# Editing a nanobody against pseudo histidine-containing phosphotransfer protein 2

The target is pseudo histidine-containing phosphotransfer protein 2, from Magnoliopsida.

Target sequence: MEYSNLRRQIIFMKKNLFDQGYLDEQFNQLEELQDESSPNFVEEVAALFFKDSSRLLTNIEQAIDKYPQDFYRLDSLVQQLKGSGSSIGALRMKNECSVFKVNCNDRNLEGCRRSLQKMKREHATLKQKLESYFQLLRQVGPRDYAVSSRK

Starting nanobody, numbered sequentially along the chain: QVQLVETGGGLVQPGGSLRLSCTASGYNFDSYAMNWVRQAPGKGLEWLSGITSSGSKTYYVDSVKGRFTISRDNAKNTLYLQMNSLQPDDTAVYFCARALPFSRNLEAFDYWGQGTQVTVSS

All structures and outcomes described here come from computation, and none from experiment.

## Histidine at 57, leucine at 108

The first design puts histidine in place of Lys57 in the binder's CDR2 loop and leucine in place of Ala108 in CDR3. The lysine grazes target Leu33 and Asp35, and the alanine rests against target Ser87. Predicted binding is weaker than for the starting nanobody, which remains the parent sequence. The design cannot be placed reliably on the target. Lost charge or added bulk could be responsible.

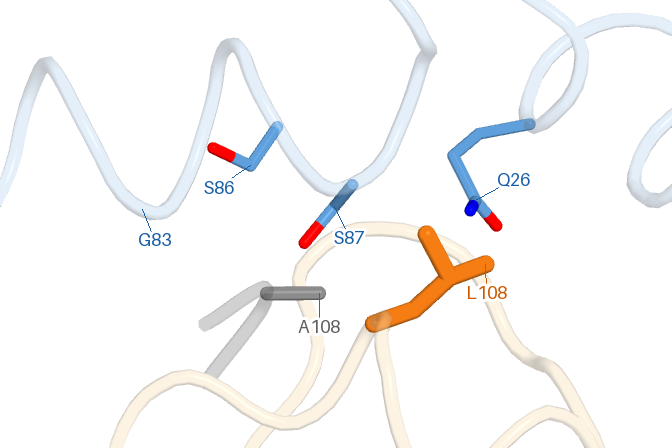
Leucine (orange) in place of Ala108 (gray), with target Gln26, Gly83, Ser86 and Ser87 (blue). These views use one predicted model apiece and draw its polar contacts as dashes; a bond that most other predictions lack is treated as absent in the text.

## Threonine at 100

Threonine in place of Leu100 alters a CDR3 residue that lies against target Val45, Leu48 and Phe49. The edit is predicted to diminish binding and is dropped. Its new contacts are uncertain, but a shorter, partly polar side chain probably covers this hydrophobic patch less well.

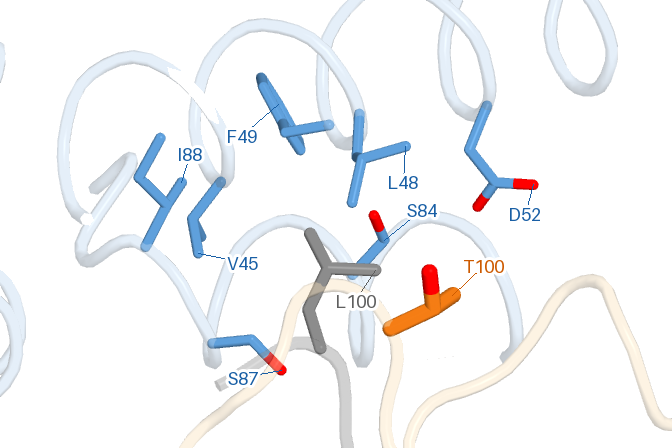
Threonine in place of Leu100, with target residues including Val45, Leu48 and Phe49.

## Aspartate at 102

This design has aspartate in place of Phe102, a CDR3 residue in faint contact with target Gln26 and Leu33. Predicted affinity is lower, so phenylalanine stays. No dependable binding geometry emerges. A carboxylate is costly to strip of water and may be a poorer neighbor for the target's leucine than an aromatic ring.

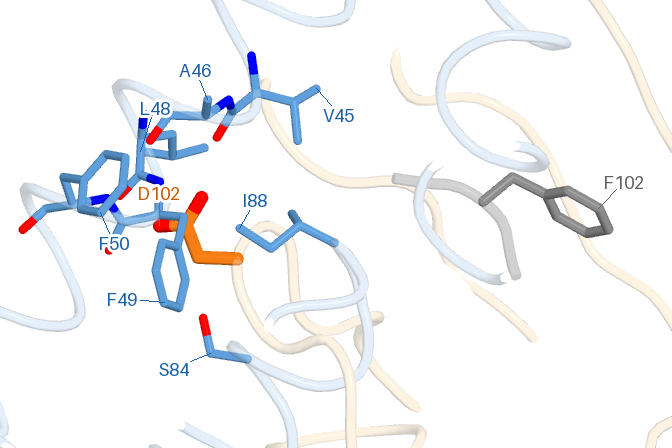
Aspartate in place of Phe102, overlaid on the parent's pose, with target residues including Val45, Leu48 and Phe49.

## Threonine at 28, proline at 104

Threonine in place of Asn28 in CDR1 accompanies proline in place of Arg104 in CDR3. Neither original residue touches the target consistently. The pair is computed to be favorable, and both edits enter the parent sequence. The new residues make no lasting contact either, so contacts do not explain the gain. Proline might stiffen CDR3, but its effect is not isolated.

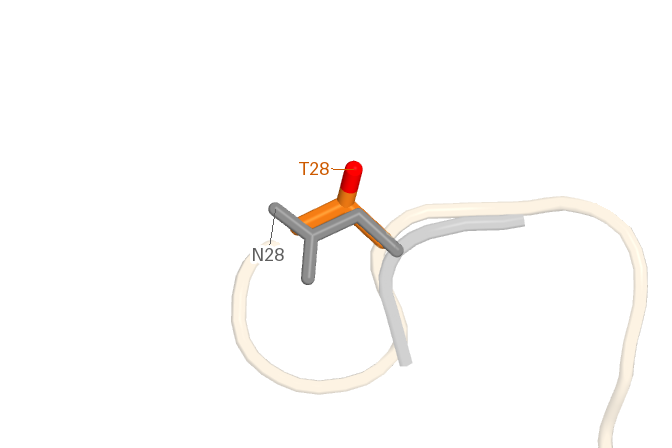
Threonine in place of Asn28, with no target residue near enough to draw.

## Asparagine at 32, methionine at 101

Here the binder takes asparagine in place of Tyr32 and methionine in place of Pro101. The CDR1 tyrosine leans on target Leu48 and hydrogen-bonds to Asp52, while the CDR3 proline sits among target Leu30, Phe41, Val45 and Ser87. Predicted binding is weaker, and neither edit is kept. The bound arrangement is unclear. Asparagine may be too short for tyrosine's two roles, and methionine may fit the proline's niche poorly.

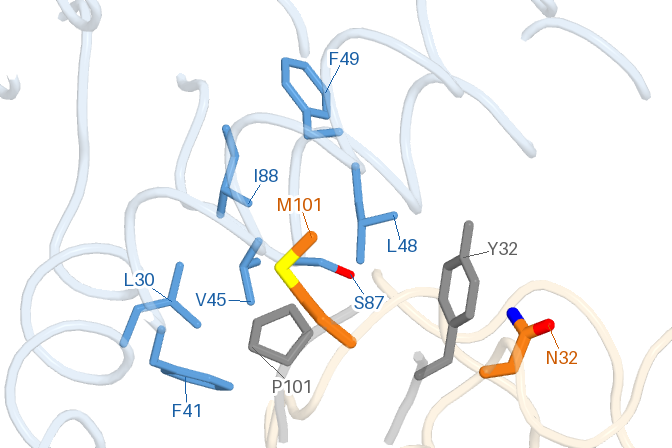
Methionine in place of Pro101 and asparagine in place of Tyr32, with target residues including Leu30, Phe41, Val45 and Leu48.

## Histidine at 57, glutamine at 110

Histidine in place of Lys57 is paired with glutamine in place of Asp110. In the current parent sequence, the lysine forms a salt bridge with target Asp35. The CDR3 aspartate touches target Gly83 and lies near the like charge of target Asp52. Predicted affinity is much lower, and the design is set aside. No trustworthy complex is obtained, but losing the salt bridge or the aspartate's fit could outweigh any relief of repulsion.

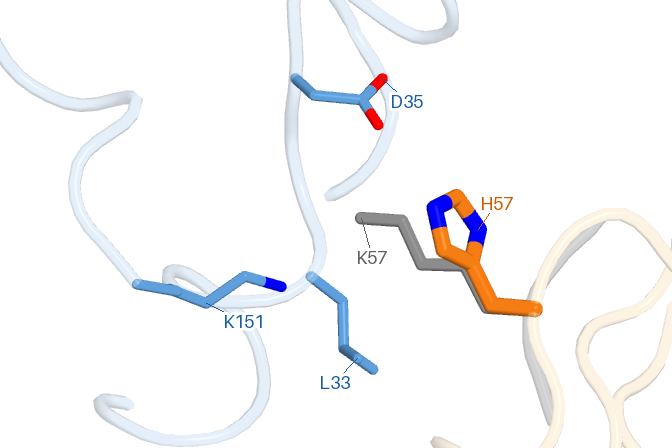
Histidine in place of Lys57, overlaid on the parent's pose, with target Leu33, Asp35 and Lys151.

## Aspartate at 107, glutamine at 109

CDR3 receives aspartate in place of Glu107 and glutamine in place of Phe109. The glutamate makes a salt bridge with target Lys94 and a backbone hydrogen bond with Ser86, whereas the phenylalanine only brushes target Gly83. The edits are computed to be strongly unfavorable and are discarded. Their contacts remain unresolved. Aspartate keeps the charge but may fall short of the lysine, and removing the aromatic ring may unsettle the loop.

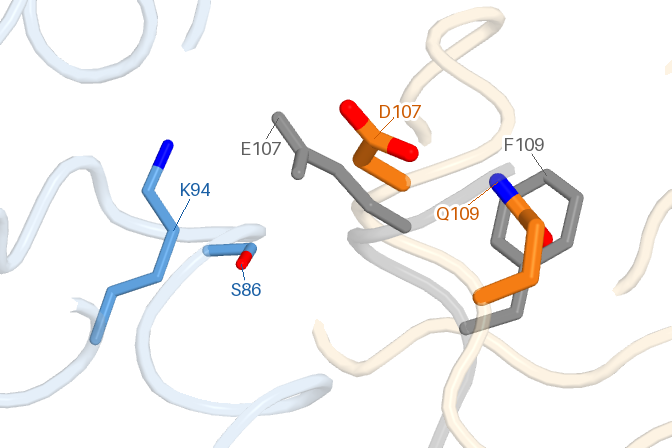
Aspartate in place of Glu107 and glutamine in place of Phe109, with target Ser86 and Lys94.

## Serine at 33

Serine in place of Ala33 adds a hydroxyl to a CDR1 residue with no persistent target contact. This is predicted to diminish binding, and alanine is retained. The design has no well-defined placement, and contacts offer no explanation. The hydroxyl might disturb packing within the nanobody itself.

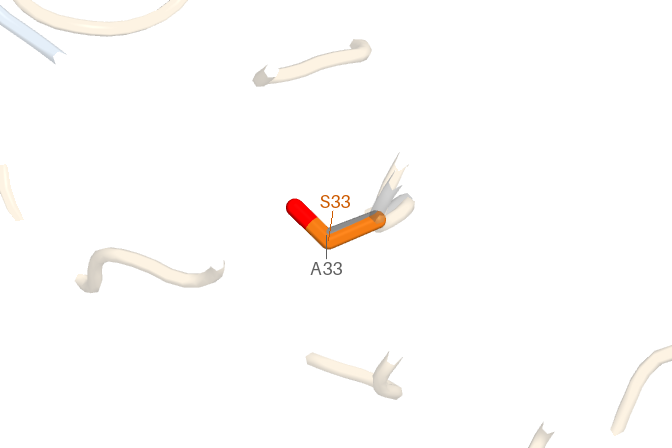
Serine in place of Ala33, overlaid on the parent's pose, with no target residue near enough to draw.

## Tyrosine at 102

Tyrosine in place of Phe102 modifies a binder ring that now rests on target Leu33. Predicted affinity is higher, and Tyr102 joins the parent sequence. The new ring only skims Leu33, so closer packing does not account for the result. Possibly this position suits an aromatic side chain whose polar tip can face water.

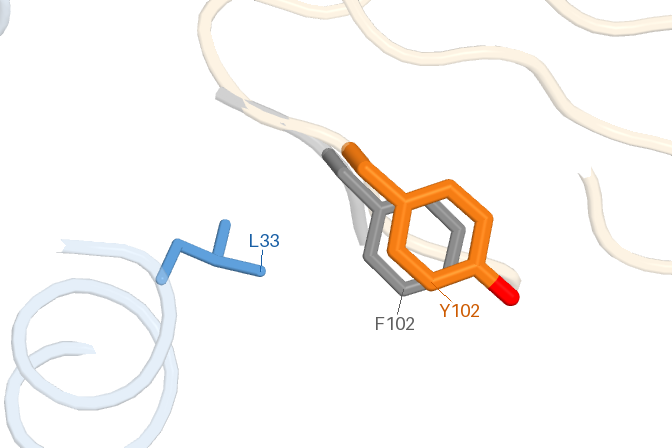
Tyrosine in place of Phe102, with target Leu33.

## Threonine at 100 and 103

This design combines threonine in place of Leu100 with threonine in place of Ser103. The leucine contacts target Val45, Phe49 and Ser84, and the serine just reaches target Gln26. Predicted binding is much weaker, leaving the parent sequence unchanged. The geometry is uncertain. Lost hydrophobic contact would agree with the earlier result for Thr100 alone, though Thr103 may add a cost of its own.

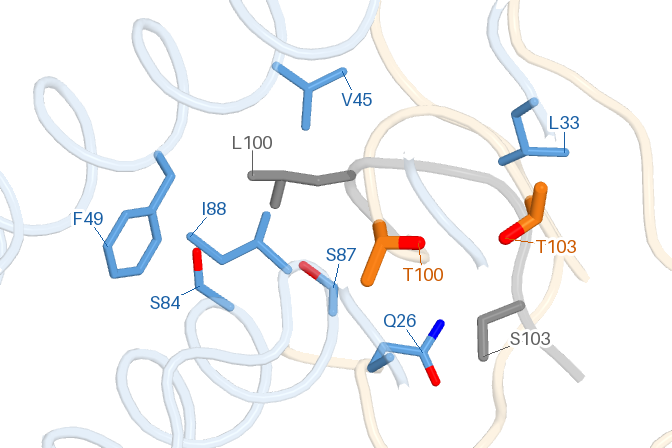
Threonine in place of both Leu100 and Ser103, overlaid on the parent's pose, with target residues including Gln26, Val45, Phe49 and Ser84.

## Arginine at 110, tryptophan at 111

The end of CDR3 takes arginine in place of Asp110 and tryptophan in place of Tyr111. The aspartate, still near target Asp52, lies against Gln80, Gly83 and Ser84. The tyrosine both touches and hydrogen-bonds to target Gln80. Together the edits are predicted to diminish binding sharply, and both are dropped. No reliable structure shows why. Charge reversal looks attractive near an acid, but the larger residues may crowd the target's helix, and tryptophan lacks the tyrosine hydroxyl.

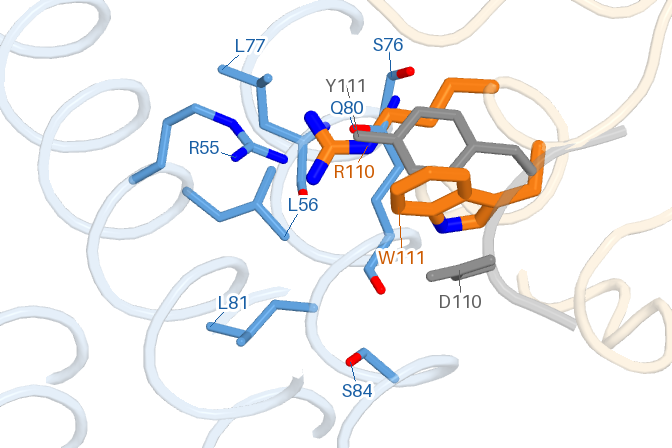
Arginine in place of Asp110 and tryptophan in place of Tyr111, overlaid on the parent's pose, with target residues including Arg55, Leu56, Gln80 and Ser84.

## Glycine at 30, alanine at 101

Glycine in place of Asp30 comes with alanine in place of Pro101. The CDR1 aspartate has no regular partner on the target, while the proline meets target Leu30, Phe41, Val45 and Ser87. Predicted affinity is much higher, and this design becomes the parent sequence.

Ala101 keeps only the contacts with Phe41 and Val45, but other binder residues gain. Leu100 now reaches target Ser87, and Ala108 settles against target Ser86 and forms a backbone hydrogen bond with Ser87. A smaller, less constrained residue may let CDR3 seat more closely, although Gly30 could share the credit.

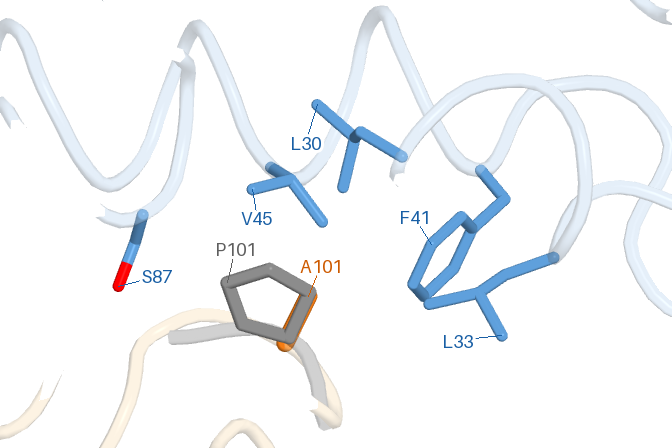
Alanine in place of Pro101, with target Leu30, Leu33, Phe41, Val45 and Ser87.

## Histidine at 100, leucine at 108

The edits are histidine in place of Leu100 and leucine in place of Ala108. Leu100 spans target Leu48, Phe49, Ser84 and Ser87. Ala108 lies against target Ser86 and Ser87, with a backbone hydrogen bond to the latter. The combination is computed to be unfavorable and is not carried forward.

His100 keeps the same neighbors and adds hydrogen bonds to target Asp52 and Ser84. Leu108 gains contact with target Gln26 but loses the backbone bond. The new bonds may not repay the burial of a polar ring, or the bulkier residue at 108 may hold the backbone away.

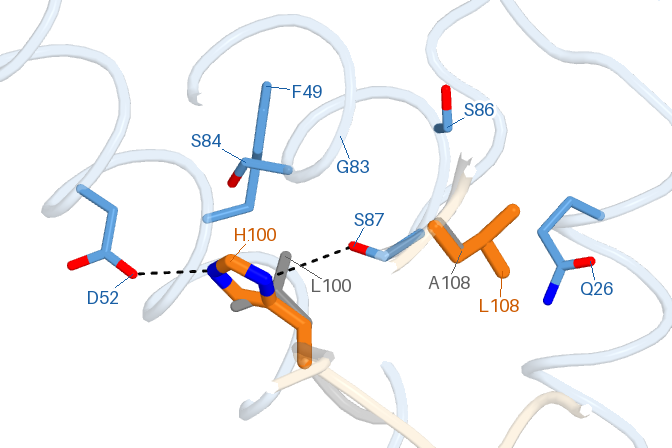
Histidine in place of Leu100 and leucine in place of Ala108, with target residues including Gln26, Asp52, Ser84 and Ser87.

## Phenylalanine at 101

Phenylalanine in place of Ala101 enlarges the side chain facing target Phe41 and Val45. Predicted binding is far weaker, so alanine stays. The ring keeps both contacts and adds target Leu30, Leu33, Ser87 and Ile88. However, binder Leu100 loses Ser87, and binder Ala108 loses its Ser86 contact and its backbone bond to Ser87. These are the interactions that arrived with Gly30 and Ala101, which suggests that filling this niche displaces the rest of the loop.

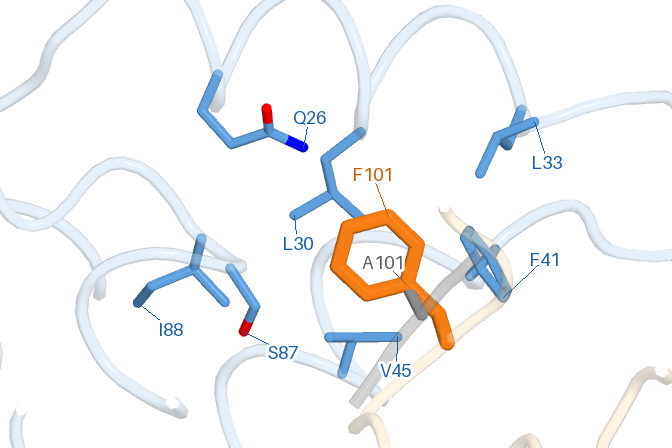
Phenylalanine in place of Ala101, with target residues including Leu30, Phe41, Val45, Ser87 and Ile88.

## Histidine at 57

Histidine in place of Lys57 now appears alone, at the CDR2 position that pairs with target Asp35. Predicted affinity is lower, and lysine is kept. The histidine makes no sustained target contact. Being shorter and mostly uncharged at neutral pH, it probably cannot maintain the salt bridge.

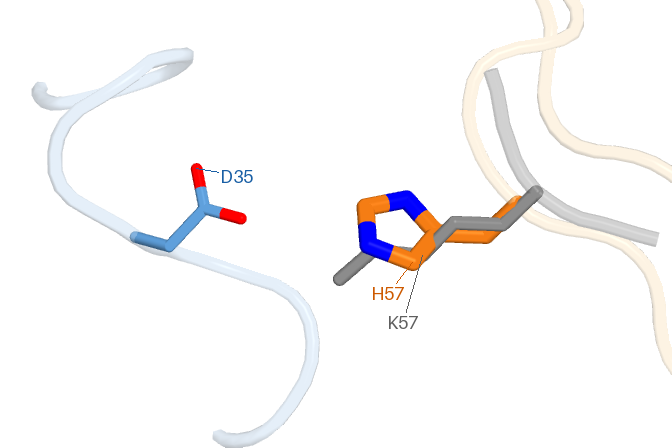
Histidine in place of Lys57, with target Asp35.

## Phenylalanine at 31

In CDR1, phenylalanine in place of Ser31 changes a residue that grazes target Leu48. Predicted binding is essentially unchanged, and the parent sequence keeps serine. The ring does make fuller contact with Leu48, but perhaps it remains too exposed for that contact to matter.

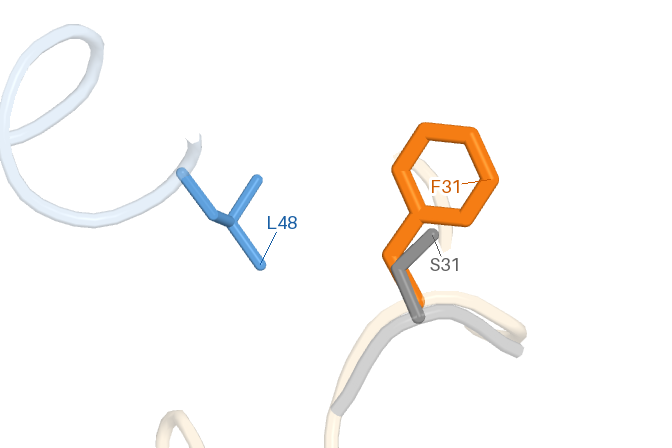
Phenylalanine in place of Ser31, with target Leu48.

## Histidine at 99

This design places histidine in place of Ala99, a CDR3 residue in marginal contact with target Ser87. The edit is computed to be strongly unfavorable and is discarded. Histidine presses against Ser87, while binder Asp110 loses contact with target Gln80. Bulk near the start of the loop may shift its other end.

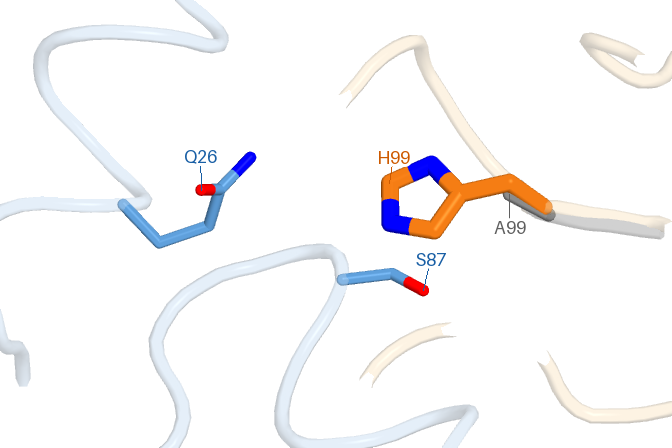
Histidine in place of Ala99, with target Gln26 and Ser87.

## Phenylalanine at 32 and 111

Phenylalanine in place of both Tyr32 and Tyr111 removes a hydroxyl from each. Tyr32 rests on target Leu48 and hydrogen-bonds to Asp52, while Tyr111 engages target Gln80 by both packing and hydrogen bonding. Predicted affinity is much lower, and the tyrosines stay. The rings keep their packing partners, but both hydrogen bonds vanish and binder Ala101 loses target Val45. The hydroxyls probably help position the loops, although their separate contributions are unknown.

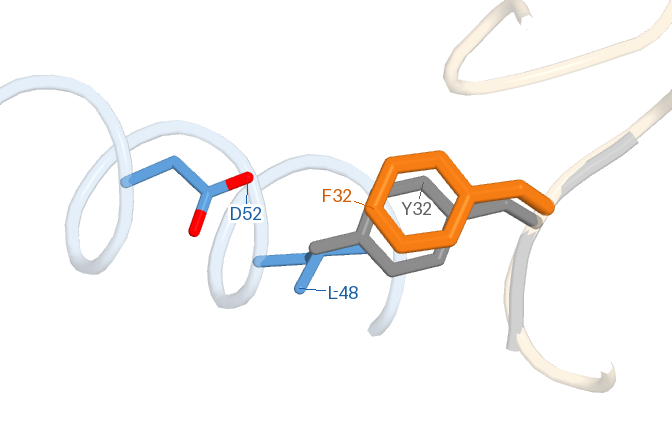
Phenylalanine in place of Tyr32, with target Leu48 and Asp52.

## The final design and what the target favors

The best design carries Thr28, Gly30, Ala101, Tyr102 and Pro104. Its interface is modelled with confidence, and its predicted binding is much stronger than that of the starting nanobody.

Final sequence: QVQLVETGGGLVQPGGSLRLSCTASGYTFGSYAMNWVRQAPGKGLEWLSGITSSGSKTYYVDSVKGRFTISRDNAKNTLYLQMNSLQPDDTAVYFCARALAYSPNLEAFDYWGQGTQVTVSS

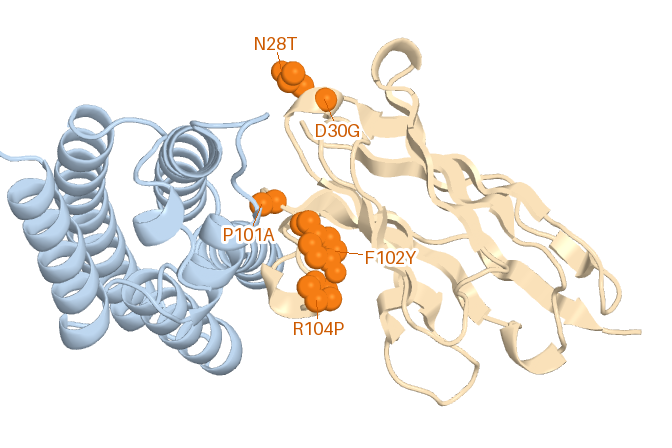
The whole final complex, with the target in pale blue, the binder in pale orange and the side chains that differ from the start as orange spheres.

The predictions favor a CDR3 that sits closely against the target's helices. Binder position 100 suits a hydrophobic leucine, facing target Leu48, Phe49, Ser84 and Ser87. Small residues are preferred around it: alanine at 99, at 101 against target Phe41 and Val45, and at 108, where a backbone hydrogen bond reaches target Ser87. Position 102, which rests on target Leu33 in the final model, favors an aromatic ring, with tyrosine the best of those tried.

Polar interactions surround this center. The predictions support keeping binder Tyr32 and Tyr111 for their hydrogen bonds to target Asp52 and Gln80, and the long, charged Lys57 and Glu107 for their salt bridges to target Asp35 and Lys94. Of these, only Lys57 is edited in isolation. The final model also pairs binder Arg98 with target Asp52. Binder Asp110 lies near that same acid, yet both designs that replace it, each alongside another edit, have much lower predicted affinity.

The predictions argue against bulk at 99 or 101, and probably at 108, as well as polar residues at 100 and aspartate at 102. Against this target, a side chain's extra contacts appear to be worth less than the fit of the whole loop.